Designing a minibinder against a bacterial alanine racemase

A helical phenylalanine marks this site on alanine racemase, the bacterial enzyme that interconverts L- and D-alanine. A 94-residue minibinder surrounds that ring with nonpolar side chains and pairs its own strands with nearby target strands. All structures and binding outcomes here are computed predictions, with no experiment behind them.

Target sequence, possibly a single domain: MAYITLDKQKLKNNFEVLNDFFDKQGIHWSIVTKILCGNKKYLEVLLDLGVTNCSDSRTSNLKIIKSINPNARTLYIKPPAKGVIEEVVQYADVSLNSDITTIKMLSEEAKKQQKIHQVIIMIDLGELREGL

Starting binder: MKELVRKLSVEPAVEKEDGGSTFSYAFAFLLNSKEQVKKLIKWMEELAEDSLELLKERGKDYEVDMDVEVGKALDGSYAALIEIIFTKKDSSSQ

Modelled complex:
């Protein structure tokens, strides 16, 4: 039940500095919002700064983000448990995955909801080293 | 990265009520190639080290760790989840 505080000036400054840096490098990035603990007021501050890409490990947080900005692009940043498949498809545009059974469930749920849901498969960092 | 770090407010924009000993910055990235992923990881390592040095210059004694997870999409693109974690060193040291 920890309460958090937000320094809007620091957040704005850091978003602008990082966004300028990554844009110049052609790198698409998003802020991981889990530290905000689903605080709607703080998520509104973030989105009002012009943030359009958000990542979180809780579907309830992504739901709040989508309620503030339905056009925000959202990433679910852990492999979905079976019990949250419906919510992941509903509130995340993209999810991280390590299991083919889960990916099949996401695909079927996306068809039911008439949505496109993108999946990313987690890889071993050694594959980056050996990717000849 | 020192120039970038000096533009940042490295001290946390979001603080827990109890003044916790740890803060972190977490990002998710979409990248076009394995080479871009490797370059990004190197940049984030430099950012973490340069941030730690800046905090030390300001009399703030932290340890830094970095967690990286990487994934690949079917279209050949990559995603990276990077968290940089700063932990206050024990102030009971003399």

The phenylalanine is target F21, met by binder M1, L4 and W43. Every change is in the binder, and each variant is built on and compared with the reference, the best design so far.

1. L8F/K16F/Y78A. Binder L8 lies in a loop against target N14, V17 and L18, while the strand residues K16 and Y78 touch target I4 and I123, respectively. In the prediction, this variant looks like a worse binder than the reference. F16 adds target A2 and I35, but F8 loses target V17, A78 falls out of contact, and binder V70 loses its backbone bond to target I123. The losses probably outweigh the gains, though no single change can be blamed.

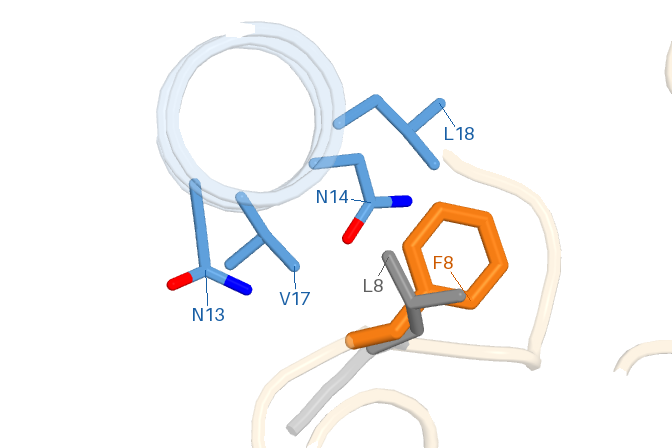
L8F beside target N13, N14, V17 and L18, with the old side chain gray, the new one orange and target residues blue. These views use one predicted model apiece and draw its polar contacts as dashes; a bond that most other predictions lack is treated as absent in the text.

2. A13I/D67E/K72E. Binder A13, in a loop, bonds to the backbone of target D7 and touches target K10 and L11. On the third strand, D67 has no lasting partner and K72 pairs with the target I121 backbone. With these changes, predicted association seems to hold. I13 adds target N14, E67 stays free, and E72 keeps the pairing, which does not require a lysine. The reference stands.

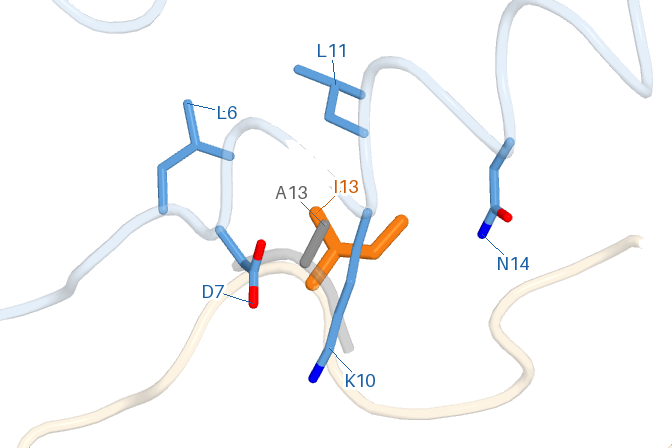
A13I with target L6, D7, K10, L11 and N14.

3. A13I/L40I/K72E. The changes at 13 and 72 return, joined by one at binder L40, a second-helix residue that grazes target F22 and I27. With all three included, the binder is expected to track the reference closely. I40 settles against target I27. As in variant 2, binder E11 gains a salt bridge to target K10 while binder V14 loses target L36, so gains and losses may cancel.

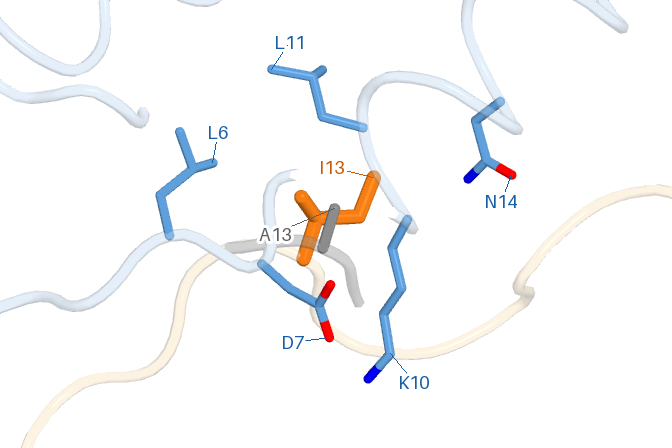
A13I among target L6, D7, K10, L11 and N14.

4. V14I/E15S/K72R. On the first strand, binder V14 touches target I4, I35 and L36, and E15 pairs with the target T5 backbone; K72 pairs with target I121. Engineered into the reference, these changes preserve predicted binding. I14 trades target I4 for L6, S15 adds a hydrogen bond to target T5, and both backbone pairings survive. The new side chains apparently fit without offering an advantage.

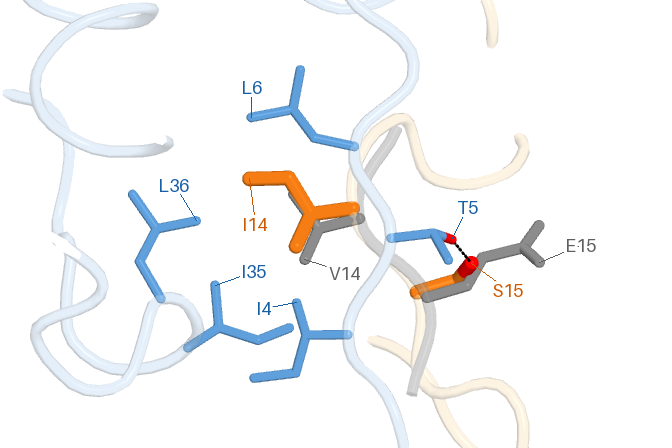
V14I and E15S with target I4, T5, L6, I35 and L36.

5. S24T/K72E. Binder S24, on the second strand, has no persistent partner, and K72 holds target I121 by the backbone. The modelled variant looks like neither a better nor a worse binder than the reference. T24 stays out of contact and E72 retains the pairing. Lysine, arginine and glutamate have now all served at 72, suggesting that charge matters little there.

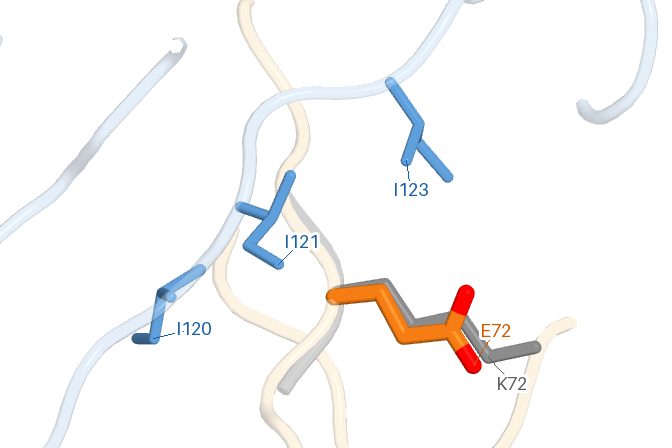
K72E beside target I120, I121 and I123.

6. L4I/K38H. Binder L4, in the first helix, touches target V17 and F21. K38, in the second, lies against target L128 and hydrogen-bonds to its backbone. With this pair, computed association seems unchanged. The isoleucine keeps only target F21, and the histidine touches target L128 without the hydrogen bond. Neither lost contact appears essential, and the starting design remains the reference.

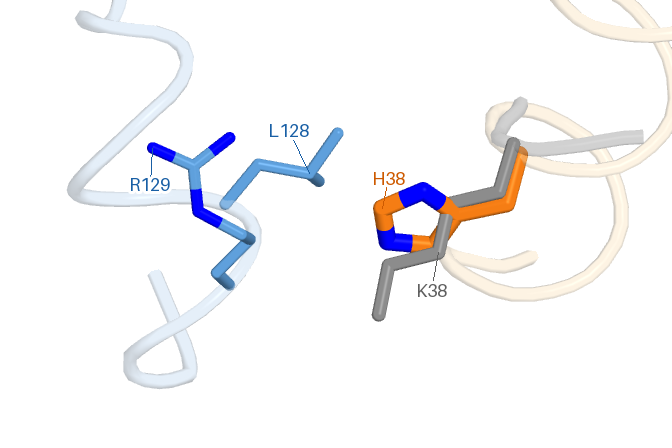
K38H next to target L128 and R129.

7. Y25K/A26S/L40I. On the second strand, binder Y25 has no regular partner, while A26 touches target V32 and pairs with its backbone. L40 skims target F22 and I27. With these changes included, the binder is predicted to outbind the reference. K25 brushes target N14, S26 keeps target V32 but loses the backbone bond, and I40 rests on target I27. These contacts do not explain the gain, and L40I was also in the neutral variant 3. All three changes carry forward as the new reference.

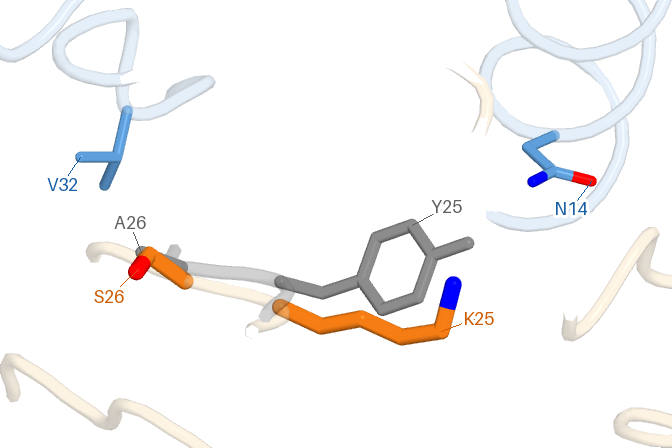
A26S and Y25K with target N14 and V32.

8. E15P/E17D/S26L. Binder E15 pairs with the target T5 backbone, E17 in the following loop hydrogen-bonds to and lies against target Y3, and S26 touches target V32. Introduced into the reference, these changes loosen predicted binding. L26 still meets target V32, but P15 loses the pairing and D17 lets go of target Y3. Proline has no backbone NH to donate, so it plausibly unzips this edge of the sheet.

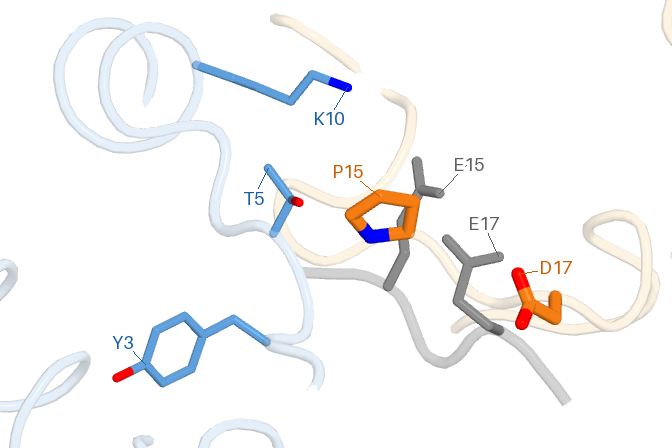
E15P and E17D near target Y3, T5 and K10.

9. S9L/D18M/W43H. In the loops, binder S9 touches target K10 and makes a backbone hydrogen bond with target N14, while D18 is unengaged. W43, on the second helix, covers target F21, Q25 and I27. This variant looks like a weaker binder than the reference in the model. L9 and M18 find no partner, and binder L8 slips off target N14 and V17. H43 hydrogen-bonds to target Q25 but loses target I27. A displaced loop or the smaller ring could be responsible.

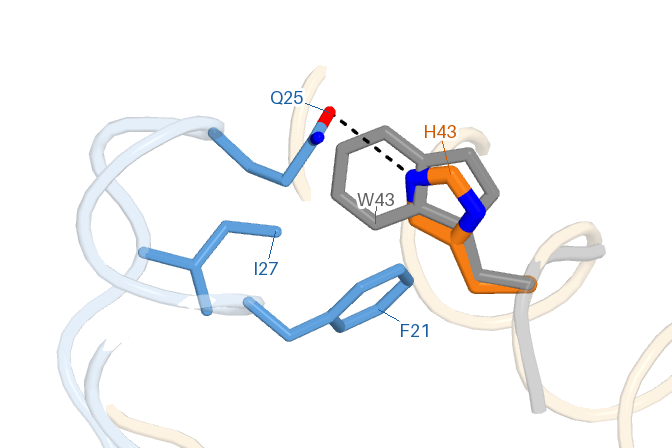
W43H against target F21, Q25 and I27.

10. E11P/V14A/Y78N. Binder E11, in a loop, grazes target K10; V14 sits against target I35 and L36; and Y78 lightly touches target I123 and L128. With these changes, predicted association seems to deteriorate. P11 still grazes target K10, but A14 keeps only target I35 and N78 loses contact. Removing nonpolar bulk from two hydrophobic patches is a likely cause, although the proline may contribute.

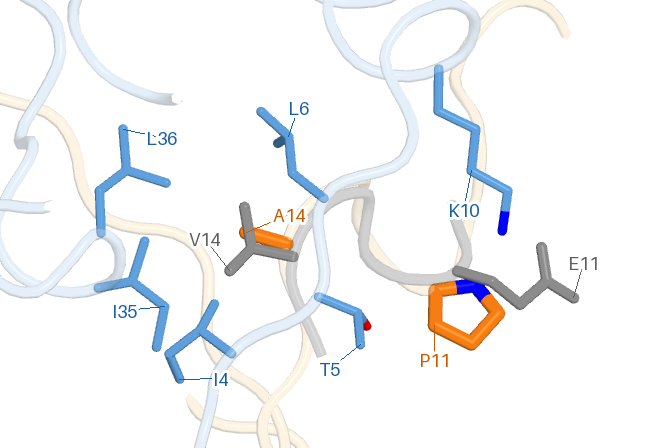
V14A and E11P with target I4, T5, L6, K10, I35 and L36.

11. P12E/I40V/V70I. Binder P12 brushes target K10 from its loop, and I40 touches target I27. V70, on the third strand, pairs with the target I123 backbone and meets target I123 and L125. Carrying these changes, the binder is expected to underperform the reference. E12 makes only glancing contacts, V40 keeps target I27, and I70 retains the pairing while trading target L125 for L128. Such small shifts leave the decline unexplained, though losing proline may make the loop floppier.

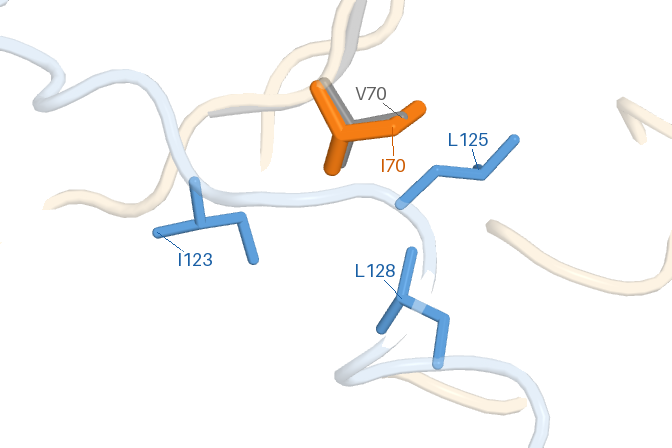
V70I beside target I123, L125 and L128.

12. K72F/Y78M. Binder K72 pairs with target I121, and Y78 on the adjacent strand skims target I123 and L128. Built into the reference, the pair weakens computed binding. F72 keeps the pairing and reaches target I123, but binder V70 loses its side-chain contact there, binder E69 leaves target M122, and M78 only brushes target I120. The new ring may crowd its neighbours, or the tyrosine may be missed: every variant replacing it has fared worse, always alongside other changes.

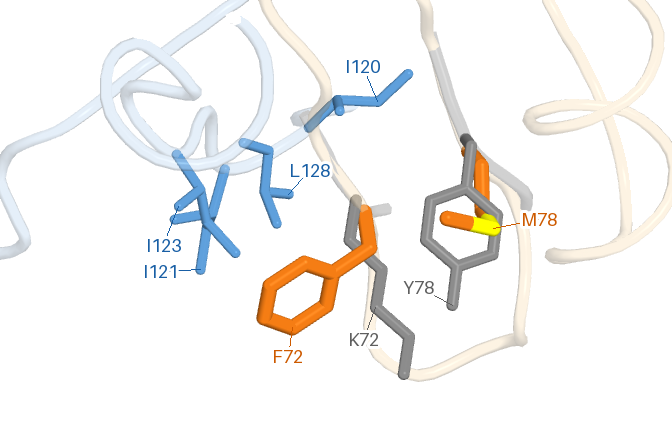
K72F and Y78M with target I120, I121, I123 and L128.

13. L8W/K38M. Binder L8 spans target N14, V17 and L18, while K38 has no stable partner in the current reference. The variant looks like a poorer binder by prediction. M38 gains target L128, but W8 keeps only target N14, and binder F27 loses target W29. Together with variant 1, this suggests that an aromatic ring fits badly against this part of the target helix.

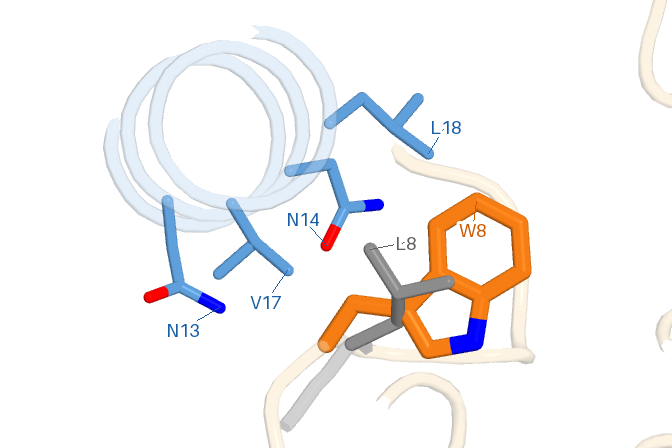
L8W beside target N13, N14, V17 and L18.

14. K16R/E17D/S26A. Binder K16 touches target I4, E17 bonds to target Y3, and S26 meets target V32. With these changes, modelled association seems to hold. R16 only grazes target Y3 and I4, D17 keeps the backbone pairing with target Y3, and A26 stays on target V32. Aspartate is thus workable at 17, which points to the proline or the leucine in variant 8. Serine at 26 also seems dispensable. The reference is unchanged.

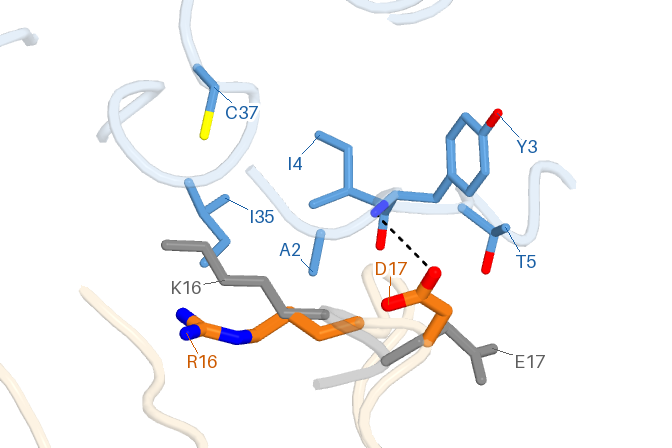
E17D and K16R near target A2, Y3, I4, T5 and I35.

15. S9G/V14I/K34E. Binder S9 engages target K10 and N14, and V14 touches target I35 and L36. Binder K34, on the second helix, lies against target L128 and bonds to its backbone. With this set included, the binder is predicted to fall short of the reference. I14 adds target L6, but G9 loses the bond to target N14 and E34 disengages. Since V14I was tolerated in variant 4, the likelier causes are the flexible glycine and the glutamate, which cannot donate a hydrogen bond to a backbone carbonyl.

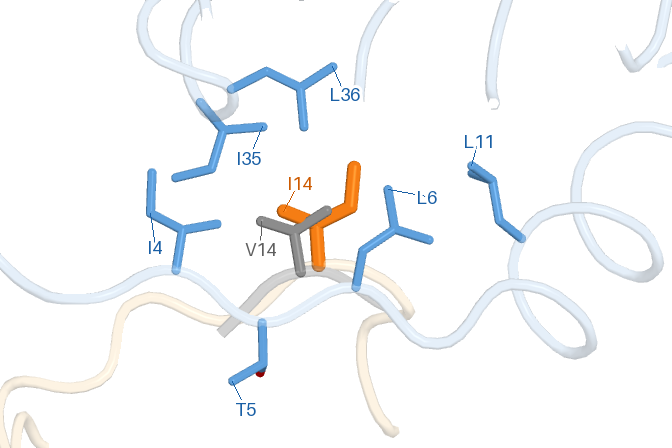
V14I with target I4, T5, L6, L11, I35 and L36.

16. L8I/S24T. Binder L8 rests on target N14, V17 and L18, and S24 has no lasting partner. Engineered into the reference, the pair tightens predicted binding. I8 keeps target N14 and V17, while binder L4 picks up target L18. Binder M1 meets target F21, and binder E83 forms a salt bridge with target K34. T24 remains out of contact and was part of the neutral variant 5, so the compact, branched isoleucine is the likelier contributor, perhaps by seating the first helix better. Both changes enter the reference.

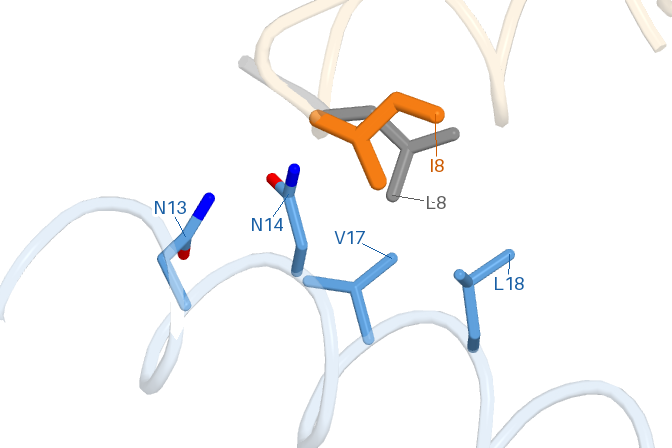
L8I against target N13, N14, V17 and L18.

17. A13I/K72E/S77T. Binder A13 engages target D7, K10 and L11, K72 pairs with target I121, and S77 on the fourth strand grazes target Q118. This variant looks like a better binder than the reference in the prediction. The three positions keep the same partners, and binder I8 gains target L18. A13I and K72E appeared together in neutral variants 2 and 3, so the gain may reflect threonine's preference for strands or the altered background; the contacts do not settle it. All three changes are kept.

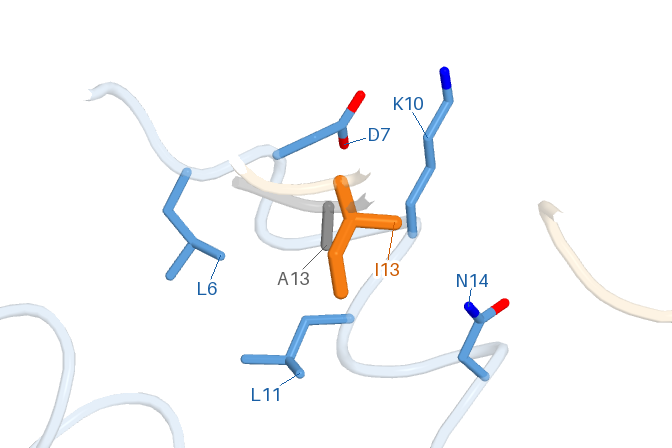
A13I alongside target L6, D7, K10, L11 and N14.

Variant 17 is the best design overall, carrying L8I/A13I/S24T/Y25K/A26S/L40I/K72E/S77T. Its interface is modelled with confidence, and it is predicted to bind far better than the starting design.

Final binder: MKELVRKISVEPIVEKEDGGSTFTKSFAFLLNSKEQVKKIIKWMEELAEDSLELLKERGKDYEVDMDVEVGEALDGTYAALIEIIFTKKDSSSQ

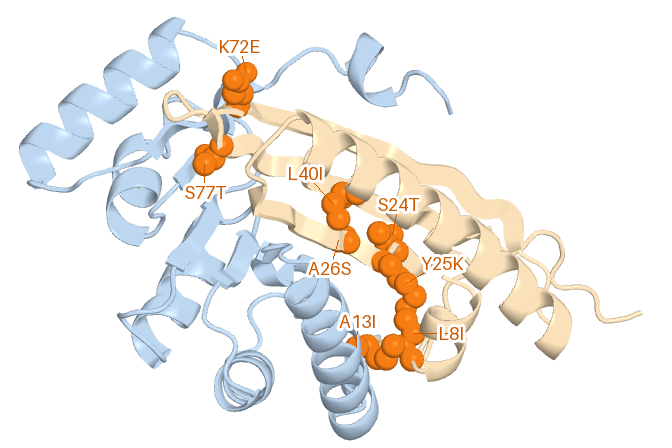
The final complex, with the target pale blue, the binder pale orange and side chains that differ from the start as orange spheres.

The predictions favor a binder that pairs with the target's backbone and covers the hydrophobic patches in between. Binder positions 13, 15 and 17 bond to target D7, T5 and Y3; 28 and 30 to target S30 and H28; and 70 and 72 to target I123 and I121. Side chains can vary at several of these, with glutamate or serine accepted at 15 and either charge at 72.

Along the target helix from K10 to Q25, the favored arrangement is serine at binder 9, isoleucine at 8 and 13, and M1, L4 and W43 around target F21. Valine or isoleucine at binder 14 suits target I35, and isoleucine at 40 suits target I27. Binder F27 and F29, never varied, cover target W29. Binder K34, V70 and Y78 meet the stretch from target I123 to L128, and binder E45 and E83 form salt bridges with target R129 and K34.

The predictions disfavor aromatic rings at binder 8 or 72, proline at 15, alanine at 14, glutamate at 34, and replacement of S9 or Y78. Each was tested alongside other changes, so these warnings remain inferences.